Side-chain changes in a nanobody against a bacterial WYL domain-containing protein

Target, a WYL domain-containing protein (possibly a single domain of it): MANHYEIFISAIHGMKQVKITFDSKEKGIIERICIPFDFGQSRRYKDGLDRFHFYDLDSPDGKHNLSILPEQLHGLEIIEIPFEPKDYVNWTPNWIVVRDWGLYS

Starting nanobody (VHH): QVQLQESGGGLVQPGGSLRLSCAASGFTFSSNWMYWVRQAPEKGLEWVSTIWSDGSSTYYKDSVKGRFTVSRDNAKNTLYLQMNSLKPEDAAQYYCATVLMGLGARGYRGQGTQVTVSS

Predicted starting complex, target first:
Amino acid sequence: MANHYEIFISAIHGMKQVKITFDSKEKGIIERICIPFDFGQSRRYKDGLDRFHFYDLDSPDGKHNLSILPEQLHGLEIIEIPFEPKDYVNWTPNWIVVRDWGLYS
Amino acid sequence: QVQLQESGGGLVQPGGSLRLSCAASGFTFSSNWMYWVRQAPEKGLEWVSTIWSDGSSTYYKDSVKGRFTVSRDNAKNTLYLQMNSLKPEDAAQYYCATVLMGLGARGYRGQGTQVTVSS
């Protein structure tokens, strides 16, 4: 069956929101509703490790970028709620995972 | 070392067909999703199709749905793109590609094969 990487890529191609379950260092196991962005190294973490990159829609502290290691990701589920890339991408992207997001590809 | 070699391009008339192939080596082909991209004059690099590592799911750019079929043969380490009902806007250099995971995920693609559609 599909692994987390293939589910993640499917959500990117389908422009669908996701529900993730992950091990937050500070908060333990939590769930968030997110926009899937990309997979690769983080500009924030200087360890050279690949992370799943999301935009967290659901944090009580407000919406923000969320980057998690594969081993922190315990669940990934596609939600049948679409998103429009124009609402979330305000830069010129250079995606590792290619997609057809129109002007935001 | 990762190697991707595309072949099967050529000149066809509108409405014609071509089958592209991509021979892969230097990585575990059956463990990685694969995709096709193309580059046409004045359009930069454009995603065309993705196929899961086991071939069970496929995804297509809207403009090629119903005309193009991506497939793979994991025993032969080969990716295919069957292109039917070709149109002038499909003319491009076609590349097969993958993303390899590990320390610093990065994309790899071959040198491409040219598809030309005569007017």

On the target, the site spans helical residues Tyr5, Glu6, Ile9, Ser10 and His13, a strand-and-loop region around Phe39 and Asp50, and the loop from Ile96 to Asp100. The nanobody meets it with all three CDRs and some framework. Numbering is sequential along each chain, and residues below belong to the binder unless marked as the target's. All structures and outcomes here are predicted, not measured. Each variant is made from and compared with the template, the best design so far.

1. W33L+W52N+M101Y scores far above the starting design and becomes the template. In CDR1, Leu33 keeps the tryptophan's contacts with target Tyr5 and Ile9 and adds target Glu6. In CDR2, Asn52 hydrogen-bonds to that glutamate, where Trp52 lay against it. In CDR3, Tyr101 sits against target Tyr5 and Phe39, as methionine did, and also reaches target Met1. Gly104 loses a backbone hydrogen bond to target Gly48. Less crowding and better aromatic packing may both help, but this variant cannot separate them.

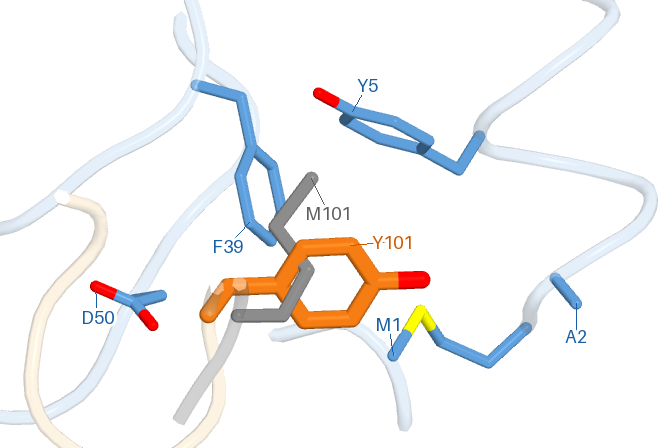
M101Y, with the old side chain gray, the new one orange, and target Met1, Ala2, Tyr5, Phe39 and Asp50 blue. Dashes in these pictures mark polar contacts in a single prediction; only those that persist from model to model count as bonds in the text.

2. G104T ranks about level with the template, which stays. Gly104 in CDR3 only grazes target Gln41, Gly48 and Asp50, and threonine grazes just the aspartate. The pose shifts: Leu33 leaves target Tyr5, and Tyr35 and Val37 leave target Val98. Meanwhile Tyr59 reaches target Gly14, and Asp62 gains a backbone hydrogen bond to target Asp100, though their like charges draw close. These effects may roughly cancel.

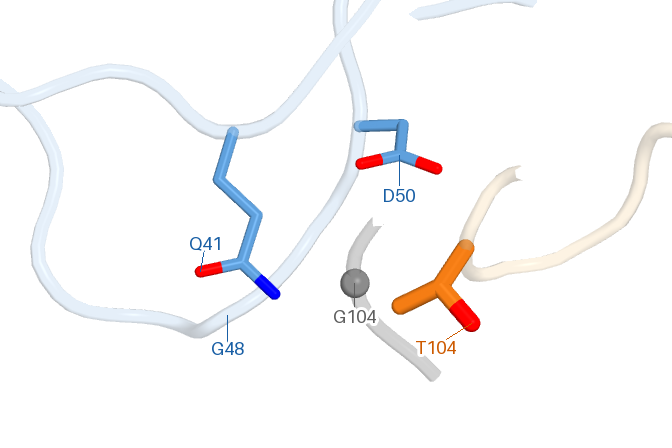
G104T beside target Gln41, Gly48 and Asp50.

3. T50S is predicted to destabilize the complex greatly. Serine keeps this CDR2 position's hydrogen bond to target His13 but loses threonine's packing against it. Tyr59 also slips off that histidine, Leu33 leaves target Tyr5, and Asn52 loses its bond to target Glu6. Threonine's methyl group probably helps seat CDR2 on the helix.

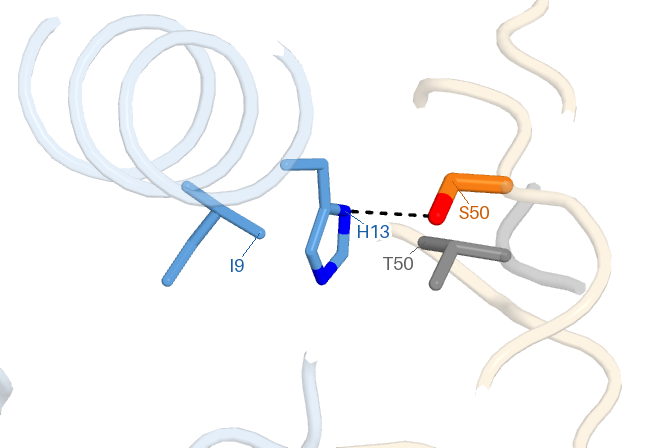
T50S with target Ile9 and His13.

4. N52K+S53Y+Y101M ranks far worse. In the template, Asn52 and Ser53 hydrogen-bond to target Glu6, while Tyr101 lies against target Met1, Tyr5 and Phe39. The variant cannot be placed reliably, so there are no new contacts to interpret and no single change to blame.

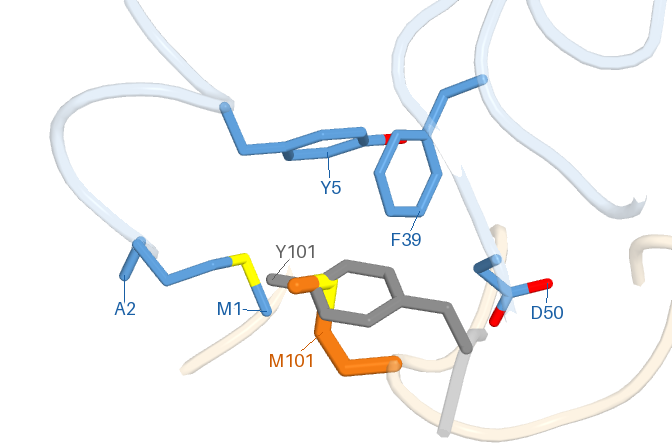
Y101M, with the variant laid onto the template's pose, near target Met1, Tyr5, Phe39 and Asp50.

5. With Y101K, the design scores far below the template. No dependable binding arrangement emerges. The tyrosine's partners, target Met1, Tyr5 and Phe39, form a largely nonpolar patch, and a flexible, charged lysine is plausibly a poor match for it.

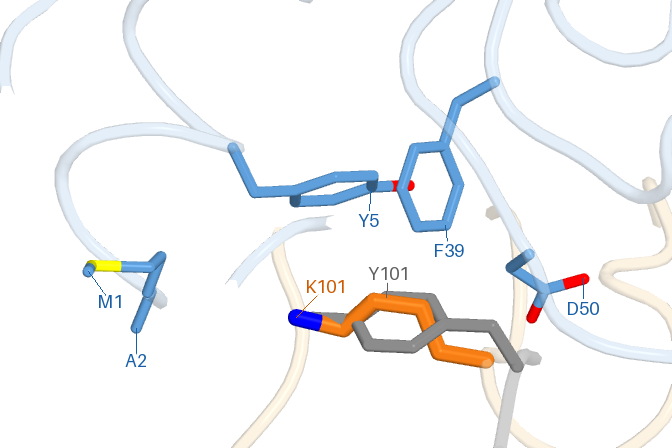
Y101K shown with target Met1, Tyr5, Phe39 and Asp50.

6. Y101F ranks worse. The ring still meets target Tyr5 and Phe39, but contact with target Met1 goes, as does the backbone hydrogen bond from Gly102 to target Asp50. Since only a hydroxyl is removed, that group seems to help position this stretch of CDR3.

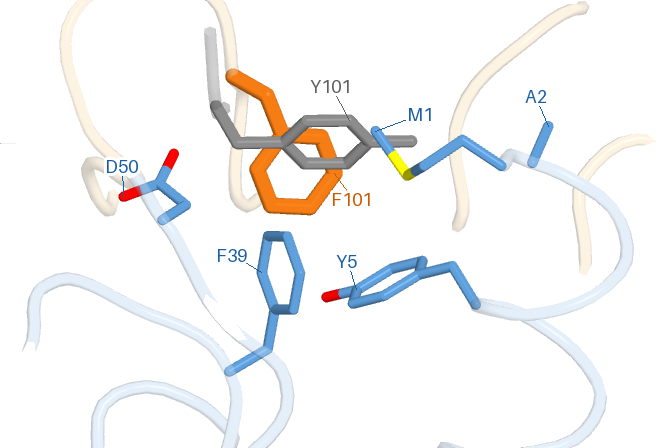
Y101F among target Met1, Tyr5, Phe39 and Asp50.

7. For L33Q+N52T+A105G, the prediction is a strongly destabilized complex. The changes affect Leu33's packing on the target helix, Asn52's bond to target Glu6, and Ala105, which rests against target Phe39 and Ile96 and bonds through its backbone to target Asp50. The new pose is too uncertain to show which matters.

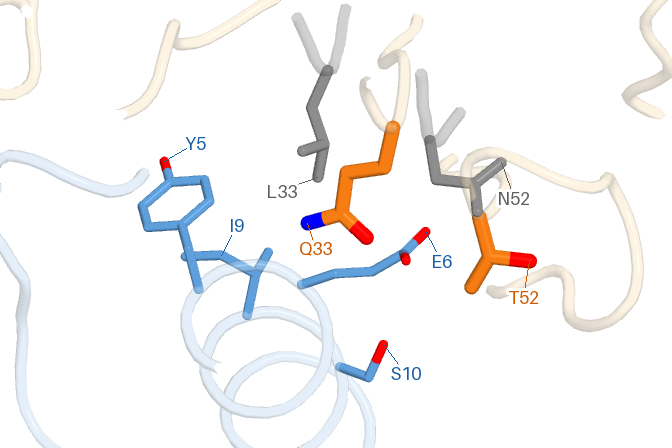
L33Q+N52T with target Tyr5, Glu6, Ile9 and Ser10.

8. G104S scores far below the template. Serine, like threonine, keeps only glycine's light touch on target Asp50, and Asp62 again approaches target Asp100. Val37 leaves target Val98, and Val99 leaves target Ile96. That last loss may matter, but the contacts do not clearly explain why serine fares so much worse than threonine.

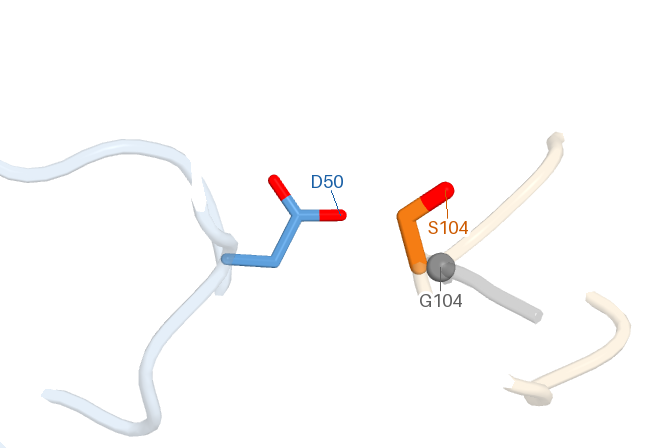
G104S near target Asp50, with the old binder laid onto the new pose.

9. L103P ranks far worse. Leu103 merely brushes target Gln41 and Asp50, and proline still brushes the latter. Elsewhere, Leu33 loses target Tyr5 and Val99 loses target Ile96, although Asn52 gains packing with target Glu6 and Gly104 a backbone bond to target Asp50. Proline's restricted backbone may reshape CDR3.

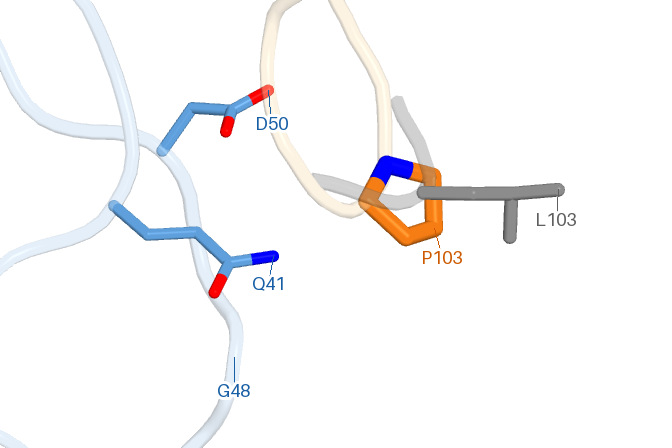
L103P beside target Gln41, Gly48 and Asp50.

10. Y101H is predicted to destabilize the complex severely. Histidine stays against target Tyr5 and Phe39 and adds a hydrogen bond to target Asp50, but no longer reaches target Met1. Ala105 also loses target Phe39, and Val37 loses target Val98. The new bond apparently cannot make up for a smaller, more polar ring.

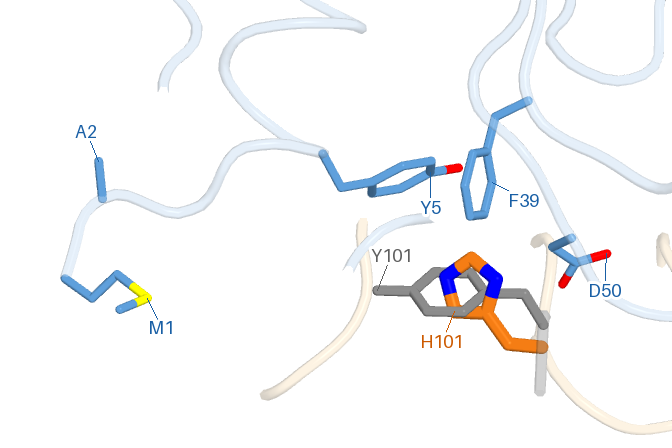
Y101H with target Met1, Tyr5, Phe39 and Asp50.

11. S53R+Y101E+G104H scores far below the template. The nanobody adopts a different pose, with Glu101 against target Lys25 and His104 against target Arg44 and Tyr45. Arg53 finds no lasting partner, whereas serine bonded to target Glu6. The new contacts seem a poor substitute for the original site.

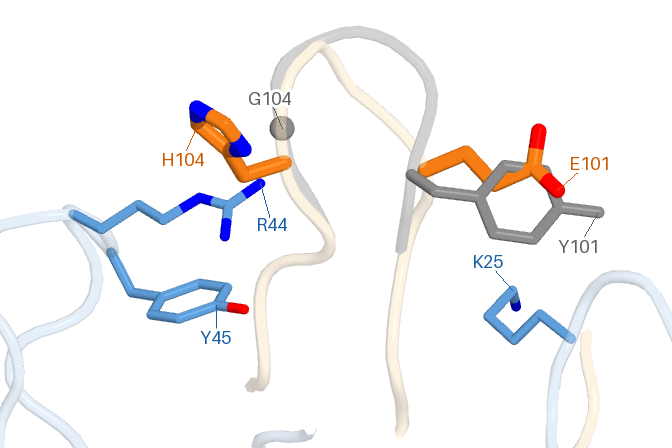
Y101E+G104H near target Lys25, Arg44 and Tyr45, with the old binder laid onto the new pose.

12. L103G ranks worse. Glycine gives up leucine's faint contacts, Leu33 loses target Tyr5, and Val37 loses target Val98. Asn52 trades its bond to target Glu6 for packing, and Tyr59 gains target Gly14. Taken with the proline result, this suggests that leucine supports the loop's shape despite hardly meeting the target.

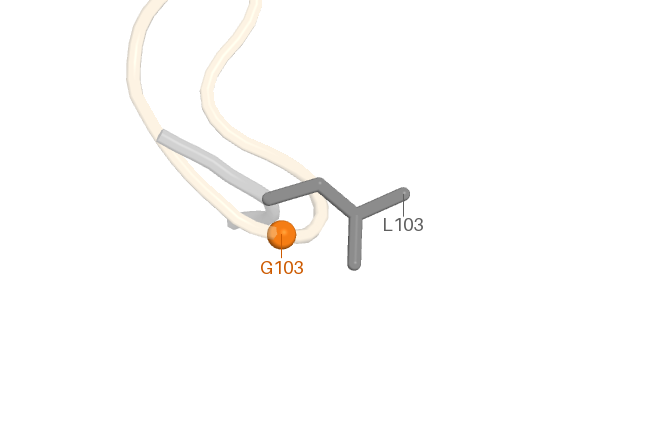
L103G, with the old binder laid onto the new pose and no target residue close enough to draw.

13. Y59D+Y101N+G102A is expected to destabilize the complex greatly. Tyr59 lay against target Ser10 and His13, while aspartate only skims the serine. Asn101 retains just target Tyr5, and Ala102 lacks glycine's backbone bond to target Asp50. The pose shifts, and Leu33, Asn52 and Val99 also lose contacts. Removing both aromatic rings is a likely cost, though the changes are not separated.

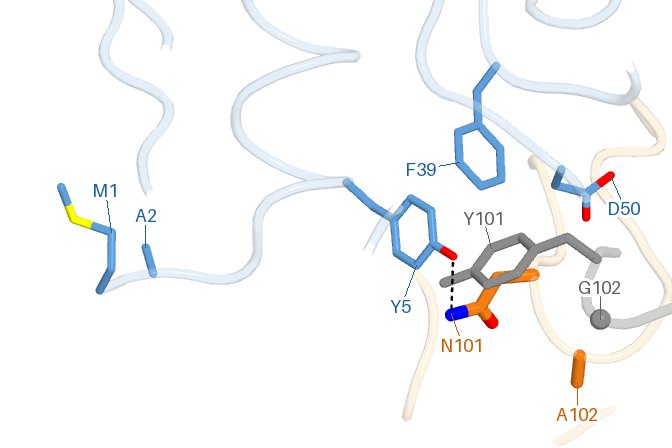
Y101N+G102A with target Met1, Tyr5, Phe39 and Asp50.

14. L33Q scores far below the template. Leucine fits against target Tyr5, Glu6 and Ile9, whereas the glutamine variant has no trustworthy pose. A polar amide probably suits this mostly hydrophobic helix face poorly. This change alone could account for the result of variant 7.

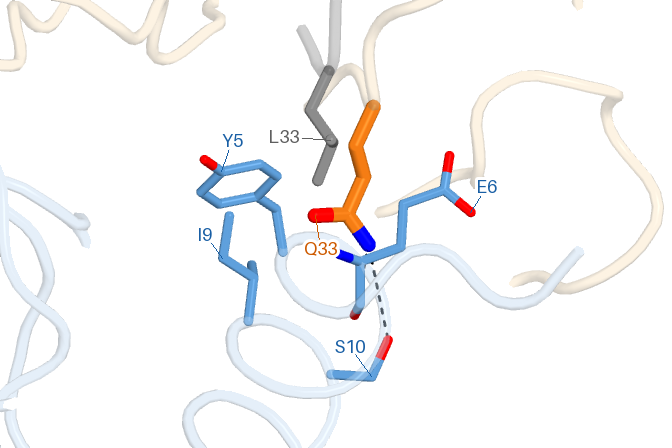
L33Q beside target Tyr5, Glu6, Ile9 and Ser10.

15. With Y35V, the design ranks worse. The CDR1 tyrosine reaches target Val98, while valine only grazes target His13. Val37 also leaves target Val98, Leu33 leaves target Tyr5, and Asn52 loses its hydrogen bond. New contacts from Asn52, Tyr59 and Asp62 do not appear to compensate, suggesting that the ring's reach matters.

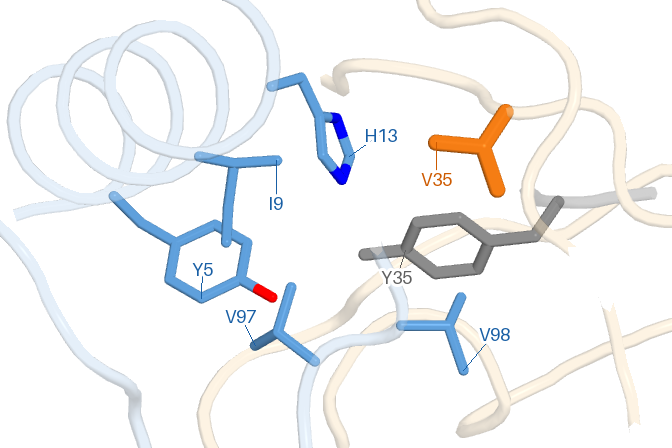
Y35V among target Tyr5, Ile9, His13, Val97 and Val98.

16. L33Y+Y101F+A105Y scores far below the template. Its placement is too uncertain to read contacts from. Y101F is already unfavorable alone, and the new tyrosines may overfill the spaces where Leu33 meets the target helix and Ala105 meets target Phe39 and Ile96.

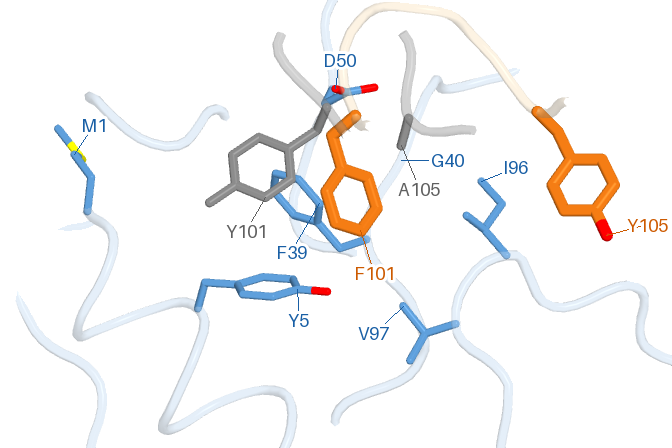
Y101F+A105Y with target Tyr5, Phe39, Asp50 and Ile96.

17. N52T is predicted to stabilize the complex and becomes the template. Threonine rests against target Glu6 in place of asparagine's hydrogen bond, while Ser53 still bonds to that glutamate. A compact, branched side chain may fit better here when its neighbor supplies the polar contact. The same change appears in variant 7, where its companions evidently mask the benefit.

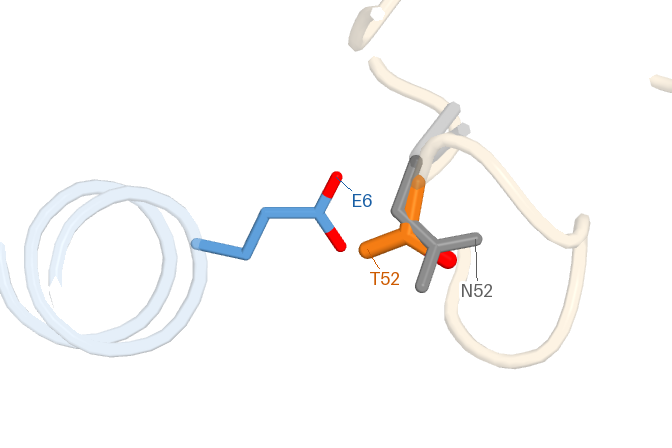
N52T beside target Glu6.

The best design overall is variant 17, which carries W33L+W52T+M101Y relative to the start and ranks far better than it: QVQLQESGGGLVQPGGSLRLSCAASGFTFSSNLMYWVRQAPEKGLEWVSTITSDGSSTYYKDSVKGRFTVSRDNAKNTLYLQMNSLKPEDAAQYYCATVLYGLGARGYRGQGTQVTVSS

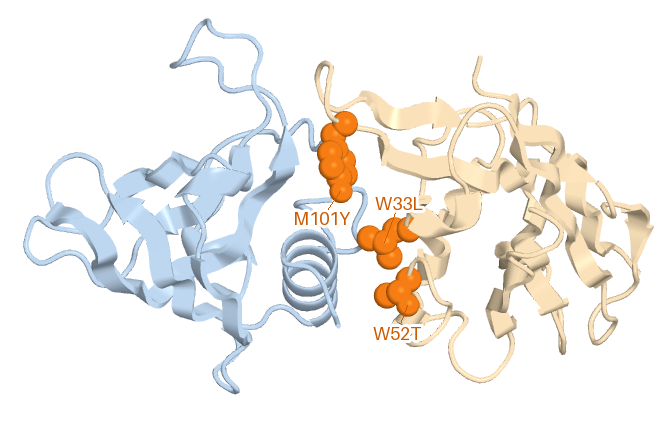
The final complex, with the target pale blue, the binder pale orange, and side chains that differ from the start as orange spheres.

Along the target helix, the predictions favor modest side chains that fit closely: hydrophobic Leu33 against target Tyr5 and Ile9, Thr52 and hydrogen-bonding Ser53 at target Glu6, and Thr50, with both hydroxyl and methyl, at target His13. Tyr59 covers target Ser10 and His13. On the target loop, Tyr35 is preferred to valine and joins Val37 and Trp47 around target Val98, while Val99 meets target Ile96 and Lys61 forms a salt bridge with target Asp100. Of those loop partners, only Tyr35 is tested by a change.

In CDR3, the predictions favor tyrosine at 101 against target Tyr5 and Phe39, ahead of phenylalanine and far ahead of histidine or lysine. Small Gly102 and Ala105 offer backbone hydrogen bonds to target Asp50, though neither is varied alone. The changes to avoid include a polar amide at 33, serine at 50, proline or glycine at 103, and serine at 104, where glycine and threonine rank alike. Even loop residues that scarcely touch this target can matter to predicted binding.